The starting design is a 72-residue, three-helix minibinder aimed at a HipA N-terminal domain-containing protein from Bacteroidota.

Target: MMFKNIFYRFLKNEEQEDLYIPESSDTFFALFYKDLIIGKLSVKNGVWEFRYSESFKNQDIVQKIIDFPDTEKIYISDKLWPFFAHRIPGLAQPSVKKIIEEENIDHDNEVDLLKRFGHKSIANPFELTPELG

Starting design: SFSGLENLTVDELLELLDIYVKSDEFDELLNKVADVLKEKHAELYPDPEDKKWYNESVDMFVKESKKYAASQ

Predicted complex (target, then binder):
């Protein structure tokens, strides 16, 4: 686990440690591997929730996510789990910085950053898609 | 020799470094992991400015990782 900590410390700036979740934000995401829905992520009133889909539980090709070892549990946290948080790229990256400035994105708003930048990630082959609430 | 690293996730690559931290092969593995990280990033962010930023950040990661491994 040590090199993971070093990696994300150098590839994320310190501003990303001070992200916040607006209390009025109700946002829903679906997590996919190719065409398979893996689970759903949501945030309501500053609280994140993740649960695996029934489709995921009924197959054994795609392995469970390390952060979520119990496929029957509903995970609840006031902090976004590393699996999802690491999908937000380094905000100092030139193309990301340009998009934040051009679209007037609140670079402190974790939900808005995840919606805009979290669809694909270099960390793993999963895709995270915002859903209609 | 390390082969097939491009098929691993970033987290799996980083865990492999934990396994090899005291190995004589650590520096070789670290350099190969760094190359794979740069390749994965470039597929998602192909702009030259993004590549420069990321590659410099990975180079800092490599330097700190060698320092950490030497202290083990």
């Amino acid at each position: 686990m040590m090199f993971k900590n070093i990696f994300y410390r150098f590839l994320k700036n310190e501003e990303q440690e001070d992200l916040y979740i607006p209390e009025s934000s109700d946002t829903f995401f679906a997590l996919f591997y190719k065409d398979l829905i893996i689970g759903k992520l949501s945030v309501k009133n500053g609280v994140w929730e993740f649960r695996y889909s029934e489709s995921f539980k009924n197959q054994d090709i795609v392995q469970k996510i390390i952060d979520f070892p119990d496929t029957e549990k509903i995970y609840i946290s006031d902090k976004l789990w590393p699996f999802f948080a690491h999908r937000i790229p380094g905000l100092a990256q030139p193309s990301v910085k340009k998009i934040i400035e051009e679209e007037n994105i609140d670079h402190d708003n974790e939900v808005d950053l995840l919606k805009r930048f979290g669809h694909k990630s270099i960390a793993n082959p999963f895709e995270l898609t915002p859903e209609l609430g | 020799s390390f082969s097939g690293l491009e098929n691993l996730t970033v987290d799996e690559l980083l865990e492999l470094l934990d396994i090899y931290v005291k190995s004589d092969e650590f520096d070789e593995l670290l350099n190969k992991v760094a190359d794979v990280l740069k390749e994965k990033h470039a597929e998602l962010y192909p702009d030259p400015e993004d590549k420069k930023w990321y590659n410099e950040s990975v180079d800092m990661f490599v330097k700190e990782s060698k320092k950490y491994a030497a202290s083990q």

The binder's first and third helices flank a greasy target helix bearing Phe3, Ile6, Phe7, Phe10 and Leu11. Its second helix and the start of its third reach the target's Gln93 to Ser95, and its Val10 and Leu44 meet the target loop around Ile122.

All structures are computed, as is every judgment of whether binding rises, falls or holds; nothing is measured. Each mutant carries substitutions in the binder and is compared with the parent, the best design up to that point.

## Mutant 1: L14F+E49D

For L14F+E49D, the computed result is much weaker binding. Phe14 keeps leucine's contacts with the target's Phe3, Lys4 and Phe7 and adds Met1, while Asp49 stays against target Pro94. Nearby, the binder's Thr9, Val10 and Asp11 lose some packing, but the contacts do not clearly explain so large a drop.

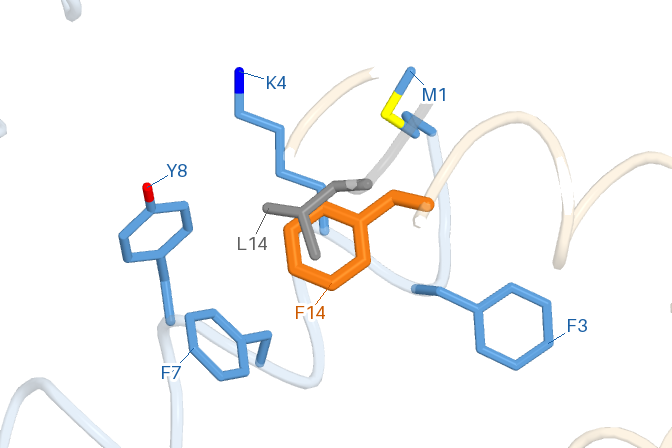
L14F beside target Met1, Phe3, Lys4, Phe7 and Tyr8, with the old side chain gray, the new one orange and target residues blue. These views use one predicted model apiece and draw its polar contacts as dashes; the discussion ignores those that don't recur across predictions.

## Mutant 2: L17F

With L17F, the binder is predicted to hold the target less firmly. Either side chain touches target Phe3, but the binder's Asp18 loses its hydrogen bond to the backbone of target Met2, along with some packing. The bulkier ring may crowd its neighbor.

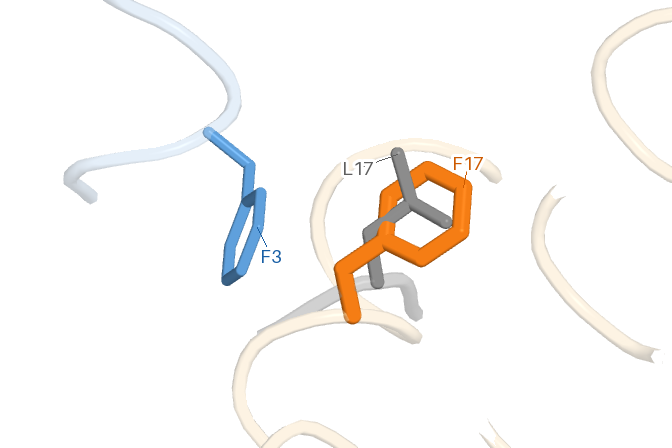
L17F with target Phe3.

## Mutant 3: E49D+D50L

E49D+D50L hurts predicted binding badly. The binder's Asp50 hydrogen-bonds to the side chain and backbone of target Ser95, which a leucine side chain cannot do. The binder shifts, leaving Leu50 grazing target Phe117 and Asp49 away from target Pro94. Loss of a polar anchor is a plausible cause, though the substitutions are not separated.

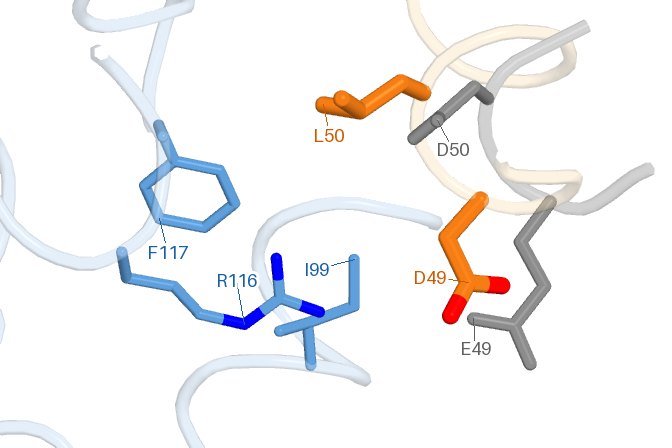
E49D+D50L near target Ile99, Arg116 and Phe117, with the old binder laid onto the new pose.

## Mutant 4: T9R+W53Q+Y68W

In the model, T9R+W53Q+Y68W is strongly unfavorable to binding. Arg9 and Trp68 keep their predecessors' partners. The binder's Trp53, however, spans the target's Leu11, Gly90, Ala92, Gln93 and Pro94, whereas glutamine reaches only Gln93. Losing that broad ring is the likeliest of the three explanations.

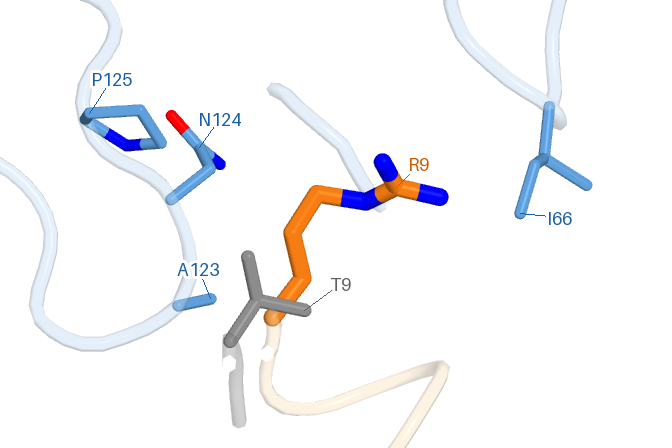
T9R with target Ile66, Ala123, Asn124 and Pro125.

## Mutant 5: L44I+S57V

The predicted effect of L44I+S57V is neutral. Ile44 lies along the target's Lys120 to Ile122, as leucine does. Val57 keeps serine's contact with target Leu11 and adds Phe10, a sensible chemical match that brings no net gain here. The starting design remains the parent.

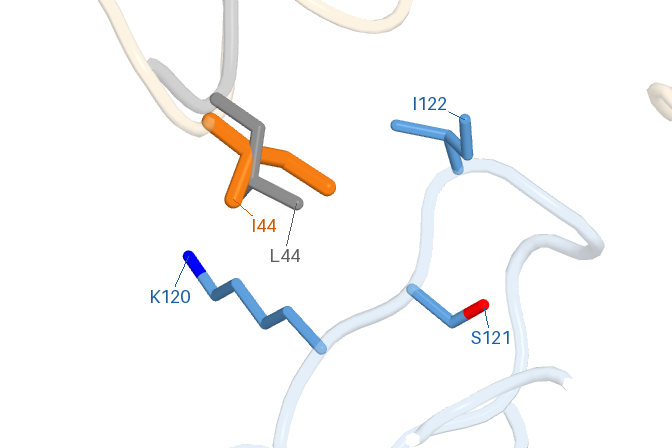
L44I against target Lys120, Ser121 and Ile122.

## Mutant 6: E15A+Y54W+E64A

Under E15A+Y54W+E64A, modelled binding holds steady. Trp54 adds target Phe7 to tyrosine's partners, Leu11 and Ile122. Ala64 keeps target Phe10 but no longer reaches Ile6, and Ala15 gives up only glancing contacts. Gains and losses may cancel, or each may matter little.

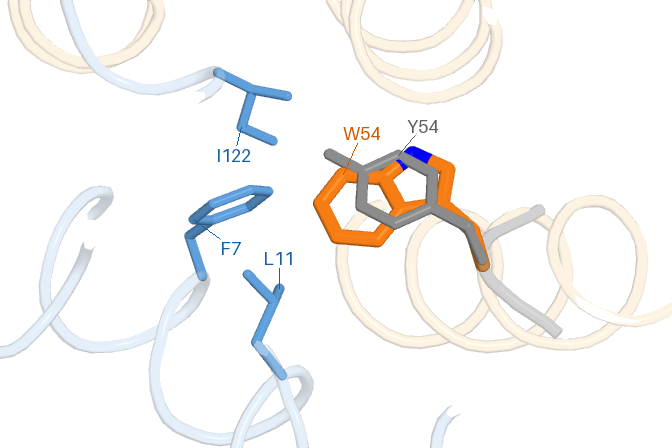
Y54W among target Phe7, Leu11 and Ile122.

## Mutant 7: E15Q+L17N

Computed binding is essentially unaltered for E15Q+L17N. Gln15 makes no lasting contact, and Asn17 still touches target Phe3. Since a small polar residue is accepted at binder position 17 and phenylalanine is not, size may matter more there than greasiness.

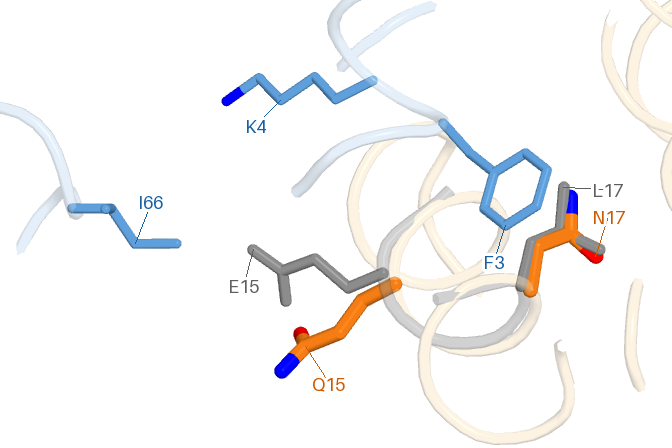
E15Q+L17N with target Phe3, Lys4 and Ile66.

## Mutant 8: L37I+Y54F+S57V

With L37I+Y54F+S57V, the binder is expected to hold the target more firmly. Ile37 stays on target Phe7. Phe54 sheds tyrosine's hydroxyl and adds Phe7 to its contacts with target Leu11 and Ile122, while Val57 extends from target Leu11 to Phe10.

Removing two hydroxyls from a greasy surface plausibly helps, as burying polar groups costs them their bonds to water. Yet S57V brings no gain in mutant 5, so the credit stays with the combination. This mutant becomes the parent.

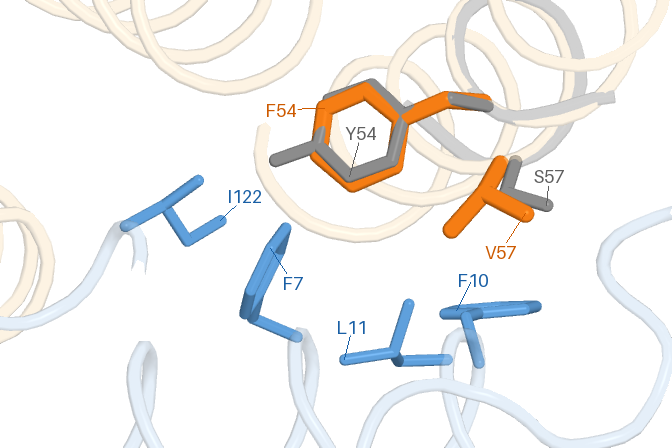
Y54F+S57V against target Phe7, Phe10, Leu11 and Ile122.

## Mutant 9: E49D

E49D alone neither helps nor hurts predicted binding. The shorter acid rests against target Pro94 just as glutamate does, and the parent stays. This tolerance suggests that its companion substitutions matter more in mutants 1 and 3, although their parent differs.

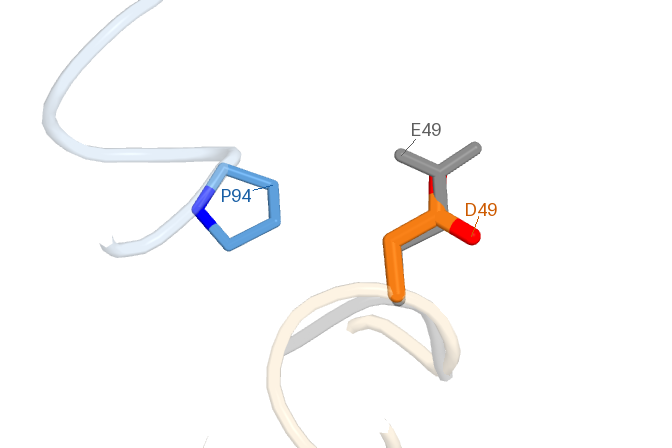
E49D beside target Pro94.

## Mutant 10: L14I+V57E

L14I+V57E appears unfavorable to binding in the model. Ile14 retains the target's Phe3, Lys4 and Phe7. Glu57 loses target Phe10 and puts a charge beside Leu11, a poor chemical match. That is a reasonable suspect, though isoleucine's different branching could also contribute.

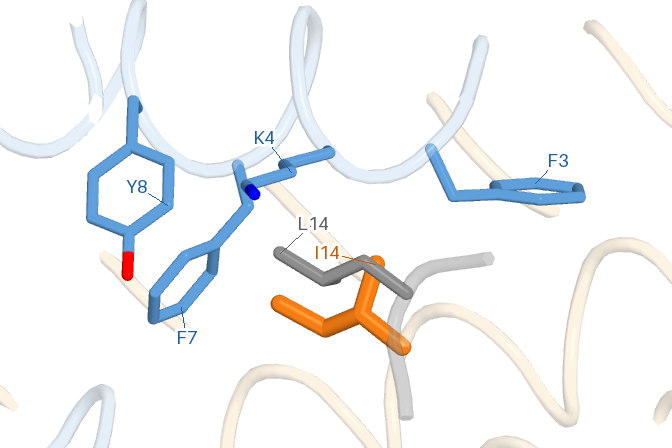
L14I with target Phe3, Lys4, Phe7 and Tyr8.

## Mutant 11: T9P

The computed effect of T9P on binding is positive. The binder's Thr9 touches the target's Ala123 and Asn124 and hydrogen-bonds to the Ala123 backbone. Proline gives up that bond and settles against target Asn124 and Pro125. Its rigid ring may fit this loop better and steady the turn into the binder's first helix. T9P joins the parent.

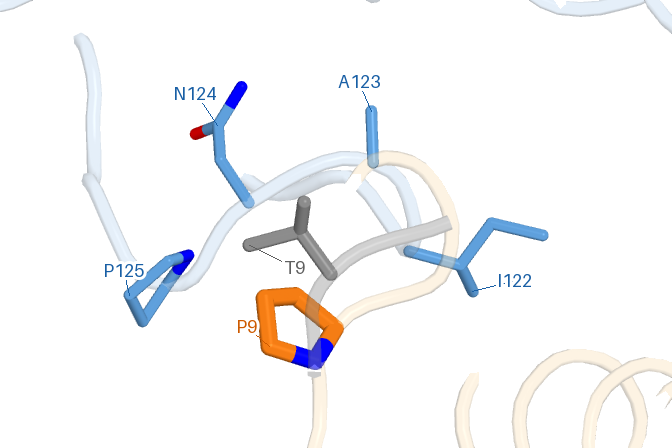
T9P beside target Ile122, Ala123, Asn124 and Pro125.

## Mutant 12: V57A+E64Q

With V57A+E64Q, predicted binding stays level. Ala57 only brushes the target's Phe10 and Leu11, so valine's fuller contact appears dispensable here. Gln64 keeps target Ile6 and Phe10, suggesting that this contact needs no charge.

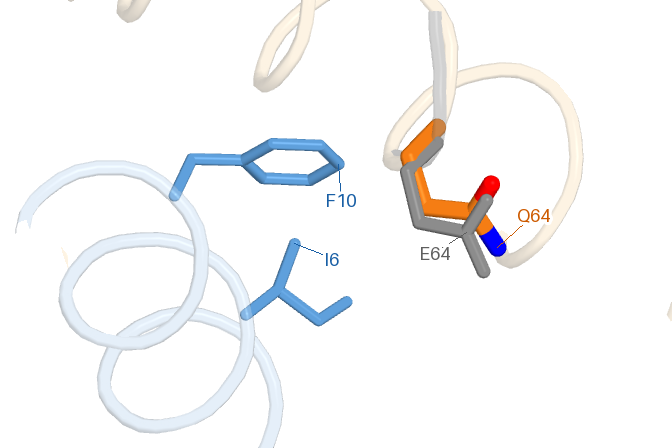
E64Q against target Ile6 and Phe10.

## Mutant 13: F61I+S65Y

F61I+S65Y leaves computed binding about the same. Ile61 keeps target Phe7 and gains Phe10 but leaves Phe3 and Ile6. Tyr65 covers those two and hydrogen-bonds to the target's Phe3 backbone, so one ring may compensate for the other. The binder's Asp18 loses hydrogen bonds to the target backbone without a net penalty.

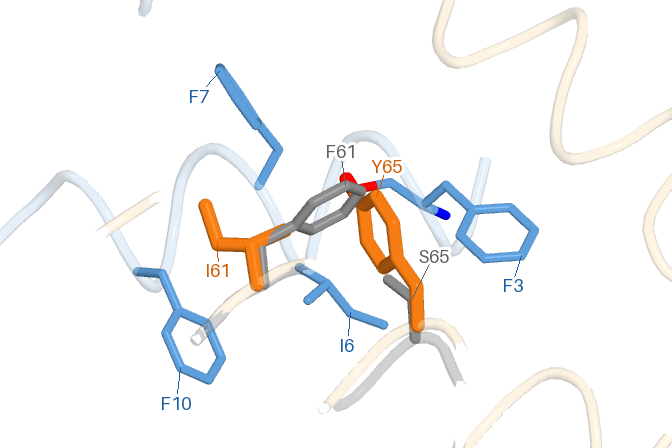
F61I+S65Y with target Phe3, Ile6, Phe7 and Phe10.

## Mutant 14: Y45V

With Y45V, the modelled binder holds the target about as firmly. The binder's Tyr45 leans from a loop onto target Gln93, while valine makes no lasting contact. That contact evidently adds little.

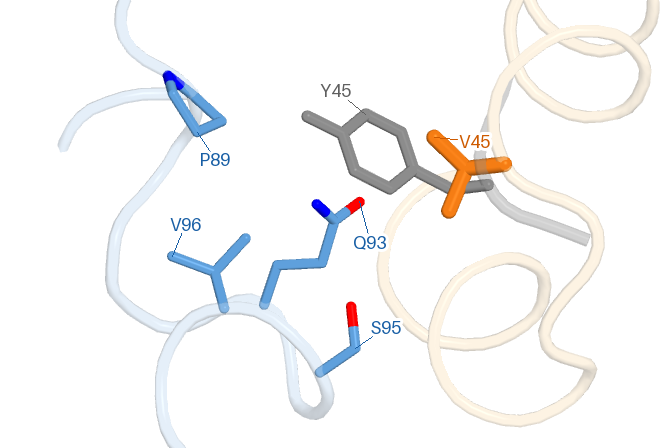
Y45V near target Pro89, Gln93, Ser95 and Val96.

## Mutant 15: L14F+E49D

L14F+E49D helps predicted binding on the present parent. Phe14 meets the same target residues as leucine, Phe3, Lys4 and Phe7, and Asp49 stays on target Pro94. The binder's Asp11 gains a salt bridge to target Lys4 while losing its hydrogen bond to target Tyr8, and the binder's Asp50 gains one to target Gln93.

E49D alone is neutral on an earlier parent, which points toward the ring at position 14. The same pair is very costly in mutant 1, so the intervening substitutions seem to change how it fits, though the contacts do not show how. Both are carried forward.

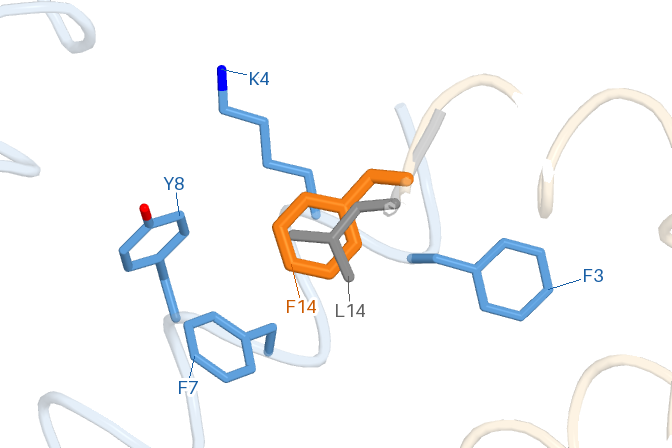
L14F against target Phe3, Lys4, Phe7 and Tyr8.

## Mutant 16: D18N+Y45V+F61L

D18N+Y45V+F61L is computed to be strongly unfavorable. Asn18 touches target Phe3 but drops aspartate's hydrogen bond to the Met2 backbone. Leu61 loses target Phe3, and Val45 only skims target Gln93 and Ser95.

Y45V is harmless alone on an earlier parent, so suspicion falls on the other two. Mutant 13 tolerates similar losses, but it has Tyr65 to cover target Phe3.

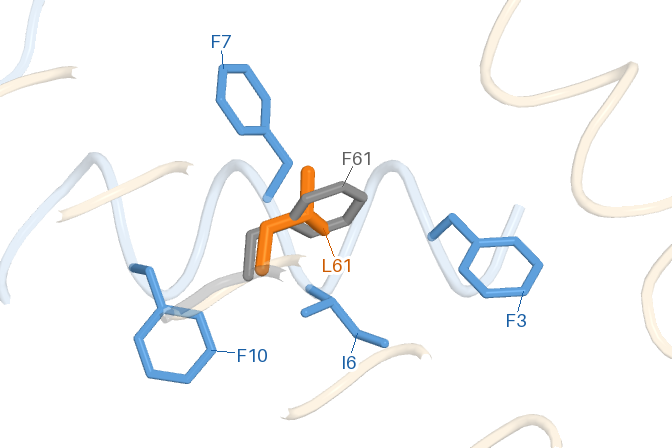
F61L with target Phe3, Ile6, Phe7 and Phe10.

## Mutant 17: E15L+M60H

The modelled effect of E15L+M60H is neutral. Leu15, like glutamate, makes only fleeting contact, and His60 takes methionine's place against target Phe10. Neither position seems demanding.

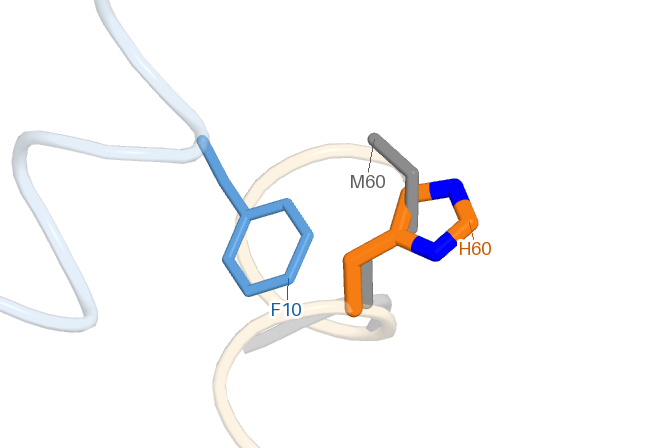
M60H beside target Phe10.

## Mutant 18: E64A

Predicted binding holds steady with E64A. Alanine keeps target Phe10 and loses Ile6. In line with mutants 6 and 12, binder position 64 appears to need neither length nor charge, and the parent is retained.

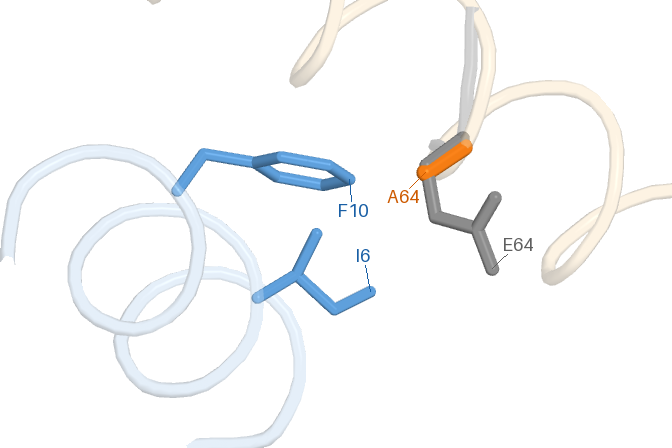
E64A with target Ile6 and Phe10.

## What the target asks of a binder

The best design is mutant 15, which carries T9P+L14F+L37I+E49D+Y54F+S57V. It is predicted to bind far better than the start, with a confidently modelled interface.

Final design: SFSGLENLPVDELFELLDIYVKSDEFDELLNKVADVIKEKHAELYPDPDDKKWFNEVVDMFVKESKKYAASQ

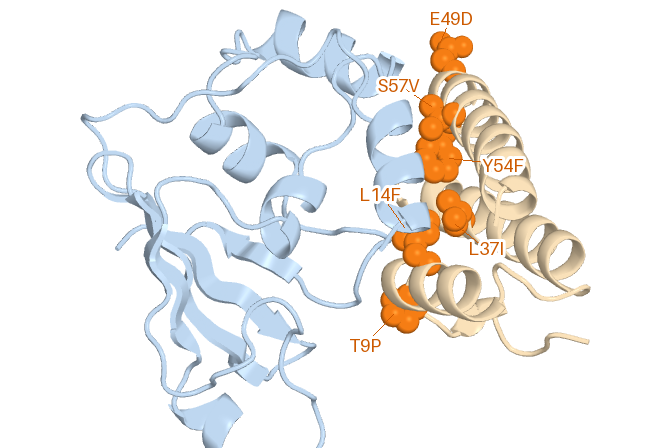
The final complex, with the target pale blue, the binder pale orange and side chains that differ from the start as orange spheres.

The predictions favor hydrophobic cover for the target helix running from Phe3 to Leu11. The binder's Phe14, Ile37, Phe54, Val57 and Phe61 supply it, although phenylalanine at 14 is favored only in the later background. Position 57 accepts small uncharged residues, and shrinking Phe61 is tolerated only in the mutant that also has Tyr65.

Around the target's Gln93 to Ser95, the predictions favor keeping the broad ring of the binder's Trp53 and the hydrogen-bonding Asp50. Against target Asn124 and Pro125, they favor proline at binder position 9, the one gain traced to a single substitution. The binder's Asp18, bonded to the backbone at the start of the target helix, is also prudent to keep. Binder positions 15, 45, 49, 60 and 64 look permissive for the residues tried.

The predictions argue against phenylalanine at binder position 17. Less certainly, because they come with other substitutions, they argue against a charge at 57, a greasy residue at 50, a smaller polar residue at 53, and weakening 18 and 61 together.